Mutational analysis of a nanobody designed against the FAD assembly factor SdhE

The target was SdhE, with the sequence: MTEPAETRLKRLRMRSMRRGIKEMDILLMRFSEARLATLTPAELDLYEVLLEENDQDLYQWVTGQTDPPEHLAPLIAQVRAVSTG

The starting nanobody had the sequence: QVQLVESGGGLVQPGGSLRLSCAASGSISSINNRGWYRQAPGKQRELVAHIIFLVPLDYADSVKGRFTISRDNAKNTVYLQMNSLKPEDTAVYYCNERSLQPARDDPDEYEFYDSWGQGTQVTVSS

Here is the predicted structure of the unmutated complex.
């Protein structure tokens, strides 16, 4: 049985703002506020994969210091786009 | 170690504008928090604003709506646009770079450090 969409979004918002470093709290909170409710189910699946990554790696990918894994690159680009406006 | 150099200070009349720049060089890292602080004579240094990546935050109440912090990653430079300047904005303005911070206290906390520029004087007087 699939999790109700509203419950899934609430859970993902909570995970987005409970990171290991304050910088990722801020970046993922902004992304979740702006985009989470409009992501497709496939994008939400990928977002859950992204949320399992190390926060220092995520920060380096979002800020462009290092390249993300290819499968995460489109979603990382969306996170970056929200931070740049 | 990063080296920070502020510029753009000076003497300006009330109501005027200035743009401060903080250029970073050396062991540059875009993963660190950048910020502007100021210190008026006889007062403690106070936070003016922070910027994390390109996200401005933590503006002091006294500068909200008048000052804007921004960042150009390609130039490793952080700016402070100061509009509608008042005599109480008179201070030495310092830019700062700070290491990434843990979201909570943890015995395995990341190493913390601060780097500071030498400061640039802003004087607002009639």
């Amino acid at each position: 049985m699939t999790e109700p969409a509203e419950t899934r979004l609430k859970r993902l918002r909570m995970r987005s703002m409970r990171r290991g470093i304050k910088e990722m709290d801020i970046l993922l909170m902004r992304f979740s506020e702006a985009r989470l409710a409009t992501l497709t189910p496939a994008e939400l699946d990928l977002y859950e994969v992204l949320l399992e990554e190390n926060d220092q790696d995520l920060y380096q990918w979002v800020t462009g210091q290092t390249d993300p894994p290819e499968h995460l690159a489109p979603l990382i680009a969306q996170v970056r786009a929200v931070s740049t406006g | 170690q990063v080296q920070l150099v502020e510029s753009g200070g000076g003497l300006v009349q009330p109501g005027g504008s200035l743009r401060l720049s903080c250029a970073a060089s050396g062991s540059i890292s875009s993963i660190n928090n950048r910020g502007w602080y100021r210190q008026a004579p006889g007062k403690q240094r106070e936070l003016v604003a922070h910027i994390i990546f390109l996200v401005p935050l933590d503006y002091a109440d006294s500068v909200k709506g008048r000052f804007t912090i921004s960042r150009d990653n390609a130039k490793n430079t952080v700016y402070l646009q100061m509009n509608s300047l008042k005599p109480e904005d008179t201070a030495v303005y310092y830019c700062n770079e700070r290491s990434l911070q843990p979201a909570r206290d943890d015995p395995d906390e990341y190493e913390f450090y601060d780097s500071w520029g030498q400061g640039t004087q802003v004087t607002v007087s009639s």

The site on SdhE was largely helical. It comprised a charged stretch from R19 to R30 that also held the nonpolar I21, I26 and L27, a mostly polar stretch from Q56 to Q65, and R80, S83 and T84 near the C terminus. Initially, the nanobody's CDR1 met target E23, Y59 and Q65, CDR2 reached from E23 to the C-terminal patch, and CDR3 lay against G20 to E23 and Y59.

Residues were numbered sequentially along each chain, not by an antibody scheme. Each mutant was compared with its parent, the best design up to that point. All structures and binding effects came from computation rather than measurement.

(1) The L57Y/L100W mutant showed better predicted binding and became the parent. In CDR2, L57 had only grazed target I26, whereas tyrosine packed against K22, E23 and I26 and hydrogen-bonded to E23. In CDR3, L100 had rested on target E23 and Y59; tryptophan covered I21, Q56, Y59 and Q60, and its backbone bonded to Q65. The larger aromatics plausibly filled the interface better, but both changed together and the pose shifted, so neither could be credited alone.

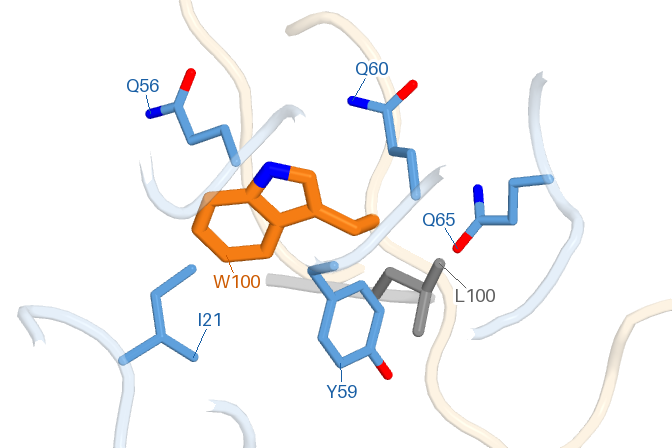
L100W near target I21, Q56, Y59, Q60 and Q65, with the old binder laid onto the new pose, the old side chain gray, the new one orange and target residues blue. The close-ups each come from a single predicted structure, whose polar contacts are dashed; the description keeps to bonds found in a majority of the models.

(2) Owing to F53Y and R98T, the modelled complex weakened greatly, and no reliable pose emerged. In the parent, F53 of CDR2 sat among target L27, V62, T63, R80, S83 and T84, while R98 of CDR3 brushed Y59. Burying a hydroxyl may have been costly, although the loss of the arginine could also have been responsible.

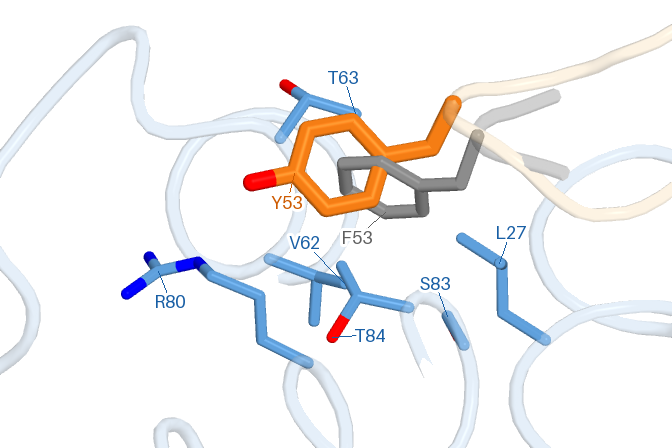
F53Y with target L27, V62, T63, R80, S83 and T84.

(3) For N32H, predicted binding to the target was lower. This CDR1 asparagine had hydrogen-bonded to the backbone of target T63, whereas histidine bonded to Y59 through its own backbone. The pose moved, and binder L54 lost its backbone bond to target S83. The ring probably could not reproduce the geometry of the smaller amide.

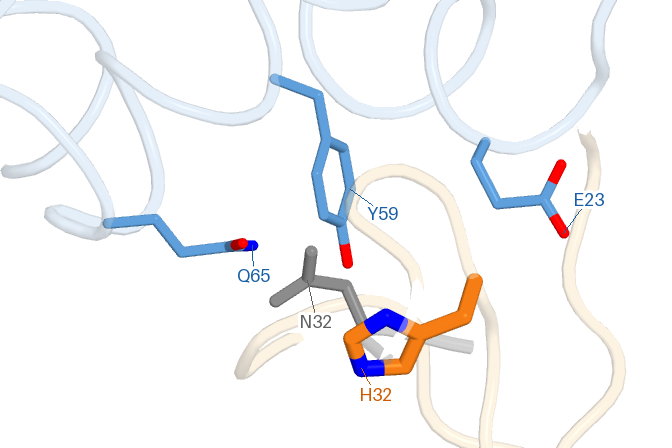
N32H with target E23, Y59 and Q65.

(4) Under Q101K, interaction with the target was predicted to be disfavoured. The CDR3 glutamine had made marginal contact with target Q65, and lysine found no lasting partner. So small a change in contacts did not explain the decline.

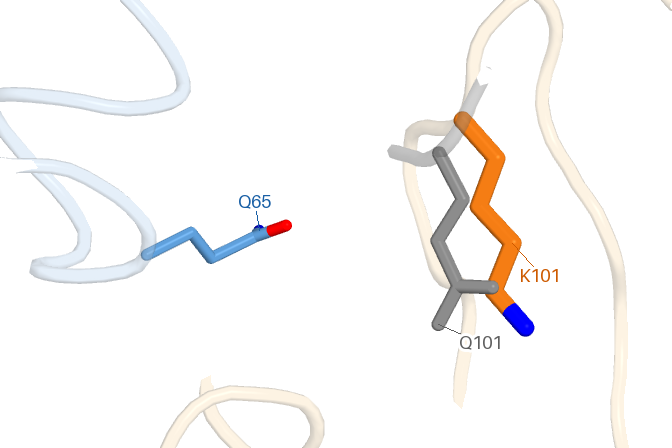
Q101K with target Q65.

(5) Y57S was strongly unfavourable for computed binding, and the mutant could not be placed with confidence. Serine kept a hydroxyl but was presumably too short to replace either the ring's packing on target K22, E23 and I26 or its hydrogen bond to E23.

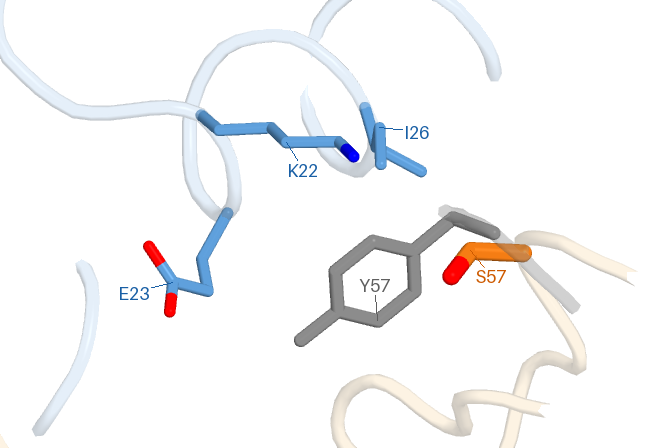
Y57S with target K22, E23 and I26.

(6) The Y110D mutant showed far poorer predicted binding, with no dependable pose. In CDR3, Y110 had lain against target Q56 and Q60. Aspartate removed that aromatic surface and may also have been repelled by target D55 and D57.

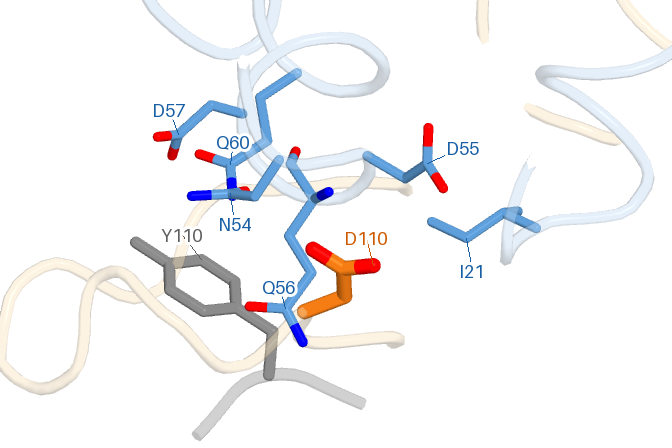
Y110D laid onto the parent's pose, with target I21, N54, D55, Q56, D57 and Q60.

(7) Owing to F53L, the modelled complex strengthened, and this mutant became the parent. Leucine retained target L27, R80, S83 and T84 but gave up V62 and T63, while the neighbouring binder residue I52 gained packing on target E23 and Y59. A smaller hydrophobic side chain may have let CDR2 settle more comfortably, despite touching less of the target itself.

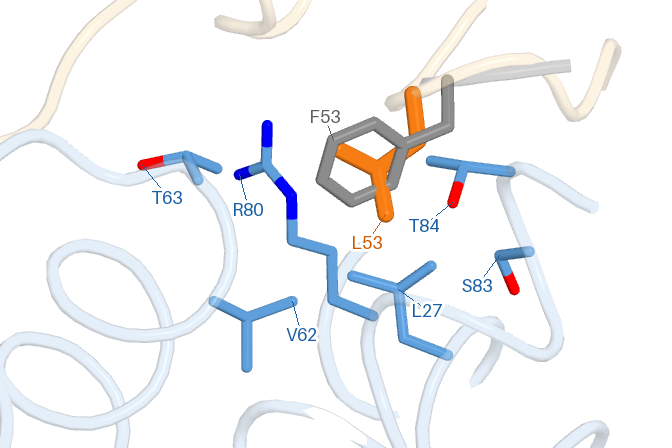
F53L with target L27, V62, T63, R80, S83 and T84.

(8) For I52L, computed binding was lower. This CDR2 position kept target E23 and L27 but exchanged Y59 for I26, and binder Y110 lost its packing on target Q60. Since the two side chains are isomers, the position of the branch probably mattered more than hydrophobicity.

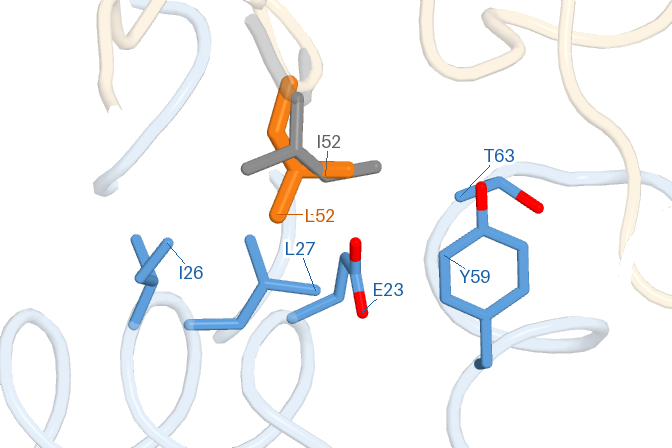
I52L with target E23, I26, L27, Y59 and T63.

(9) Under the reversions L53F and Y57L, interaction was predicted to be strongly disfavoured. Phenylalanine regained target V62 and T63, while L57 kept E23 and I26 but lost K22 and the hydrogen bond to E23. The decline exceeded the gain from F53L alone, suggesting that Y57 contributed in its own right.

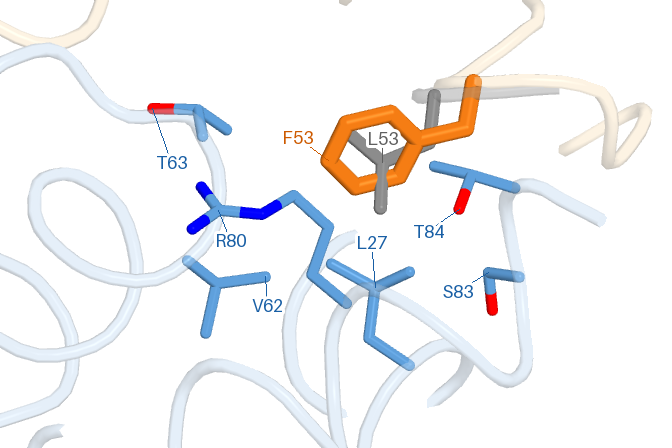
L53F with target L27, V62, T63, R80, S83 and T84.

(10) Together, I52R and V55W were highly unfavourable for predicted binding and left the pose uncertain. In the parent's CDR2, I52 touched target E23, L27 and Y59, and V55 touched I26, R30 and S83. A charge beside target L27 or a bulky indole against the helices could each have disrupted the fit, but their effects were not separated.

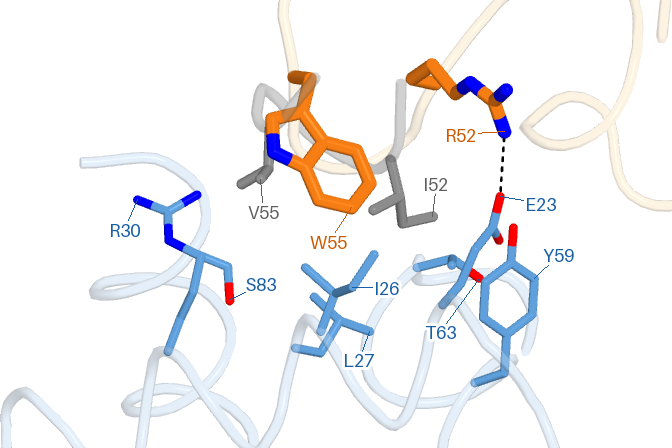
I52R and V55W with target E23, I26, L27, R30, Y59, T63 and S83.

(11) The V55A mutant showed much poorer computed binding, again without a reliable pose. Alanine was probably too small to fill the space that valine occupied between target I26, R30 and S83. With the preceding mutant, this hinted at a preference for intermediate size.

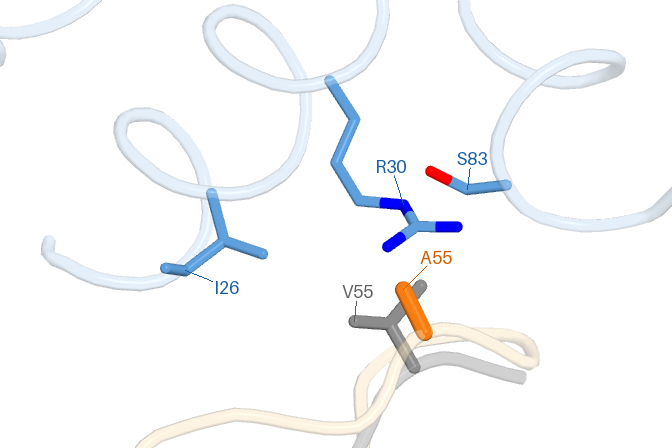
V55A with target I26, R30 and S83.

(12) Owing to Y57E, the predicted complex weakened sharply, and no convincing arrangement was found. Glutamate removed the ring that lay on target K22, E23 and I26 and could not ordinarily donate a hydrogen bond to E23, which likely repelled it. Like serine and leucine, it lacked tyrosine's combination of ring and hydroxyl.

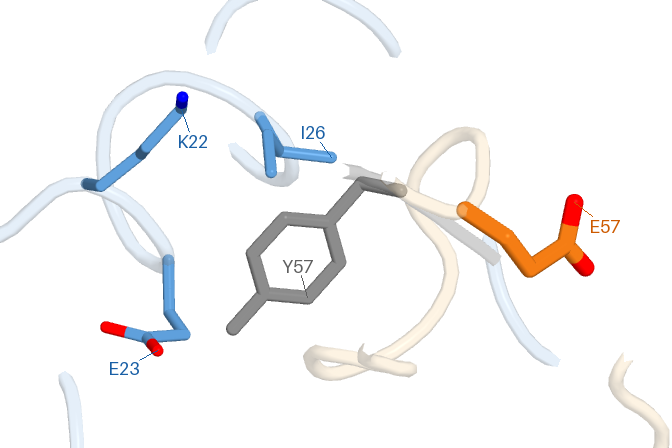
Y57E laid onto the parent's pose, with target K22, E23 and I26.

(13) For Q101G, predicted binding was higher, and the mutation was carried forward. Glutamine by then only skimmed target Q60, whereas the glycine backbone hydrogen-bonded to Q56. Elsewhere in CDR3, R98 gained a salt bridge to target E23, and S99 and R104 gained backbone bonds to target Q65 and G20, respectively, although binder W100 and Y110 lost some contacts. Glycine's conformational freedom may have allowed the loop to reseat.

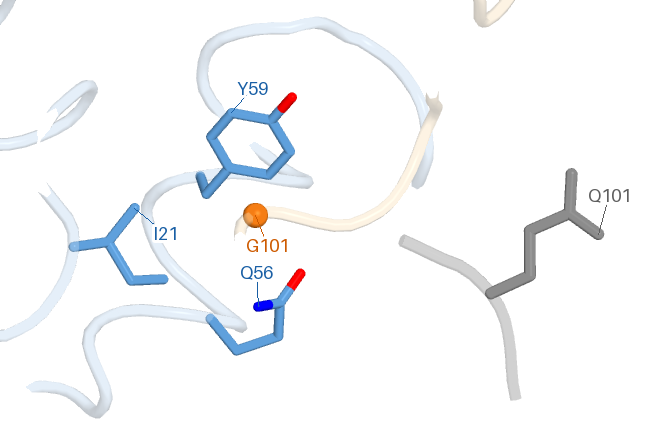
Q101G with target I21, Q56 and Y59.

(14) Under G101V, the modelled interaction was disfavoured. Valine scarcely reached target Q60, and the bond to Q56 disappeared along with those just gained by binder R98, S99 and R104. New CDR1 hydrogen bonds apparently did not compensate. The results with glutamine, lysine and valine were all consistent with flexibility mattering more here than a side chain.

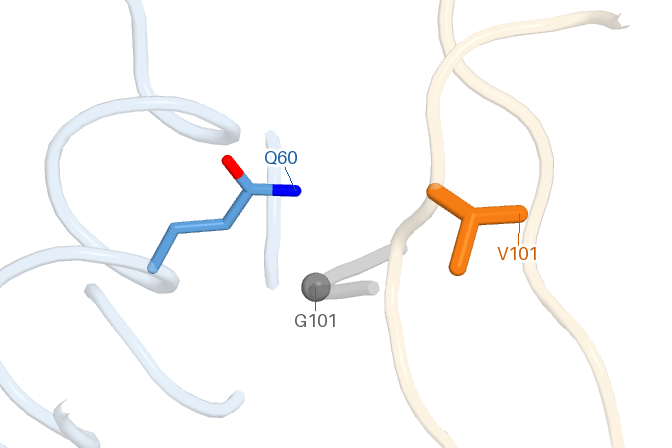
G101V with target Q60.

(15) F112D was favourable for predicted binding, and the mutant became the parent. Neither residue at this CDR3 position made persistent contact with SdhE, and binder I52 lost its packing on target Y59. The contacts therefore offered no explanation, though an indirect effect on the loop was possible.

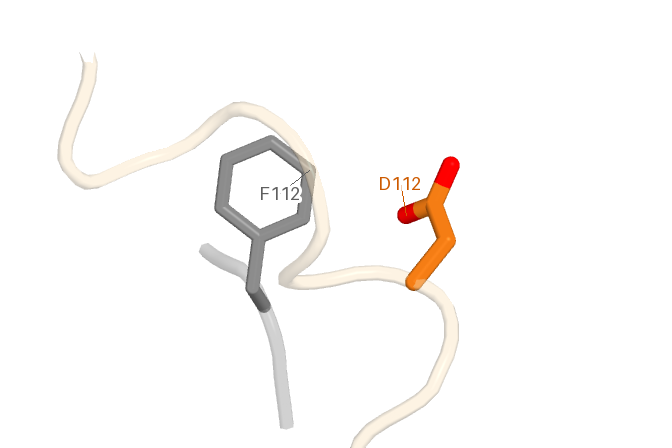
F112D, with no target residue close enough to be drawn.

(16) The R104L mutant showed far poorer predicted binding. This CDR3 arginine had formed a salt bridge with target D25, packed against K22 and hydrogen-bonded to the backbones of R19 and G20. Leucine kept none of these, and binder S99 and G101 lost their backbone bonds to the target, although W100 regained contacts. The long, charged side chain appeared to anchor the loop.

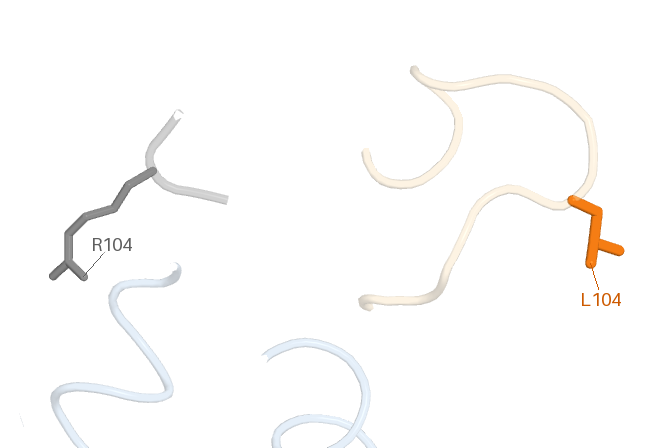
R104L, with no target residue close enough to be drawn.

The best design overall was mutant 15, which carried F53L, L57Y, L100W, Q101G and F112D. It was predicted to bind far better than the starting nanobody, with a confidently modelled interface.

Its sequence was: QVQLVESGGGLVQPGGSLRLSCAASGSISSINNRGWYRQAPGKQRELVAHIILLVPYDYADSVKGRFTISRDNAKNTVYLQMNSLKPEDTAVYYCNERSWGPARDDPDEYEDYDSWGQGTQVTVSS

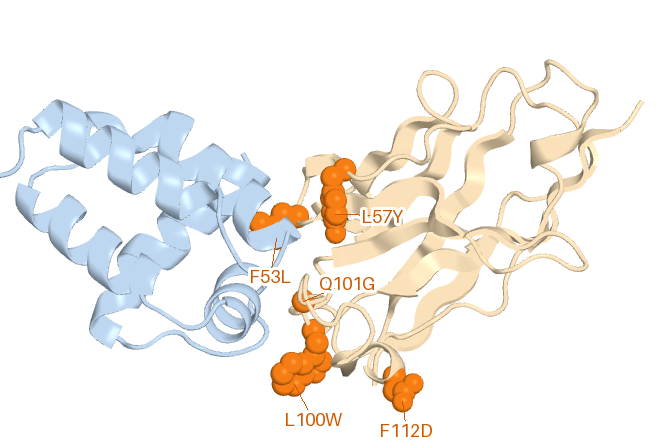
The final complex, with the target pale blue, the binder pale orange and side chains that differ from the start as orange spheres.

Overall, the predictions favoured a closely fitted CDR2 against the SdhE helices: isoleucine at 52 beside target E23 and L27, leucine at 53 between L27 and the C-terminal patch, valine at 55 against R30 and S83, and tyrosine at 57 for both packing and a hydrogen bond. Target E23 was a polar hub, engaged by binder N33, Y57 and R98. In CDR1, asparagine at 32 suited the backbone of target T63.

In CDR3, the predictions favoured a flexible glycine at 101 and an arginine at 104 paired with target D25. Aspartate at 112 helped without direct contact, while tryptophan at 100 lay on target Q56 but was never tested alone. They argued against shrinking binder positions 55 or 57, altering the branching at 52, placing a ring at 32 or 53, restoring a side chain at 101, replacing R104 with a nonpolar residue, and introducing acids at 57 or 110, near the target's own carboxylates.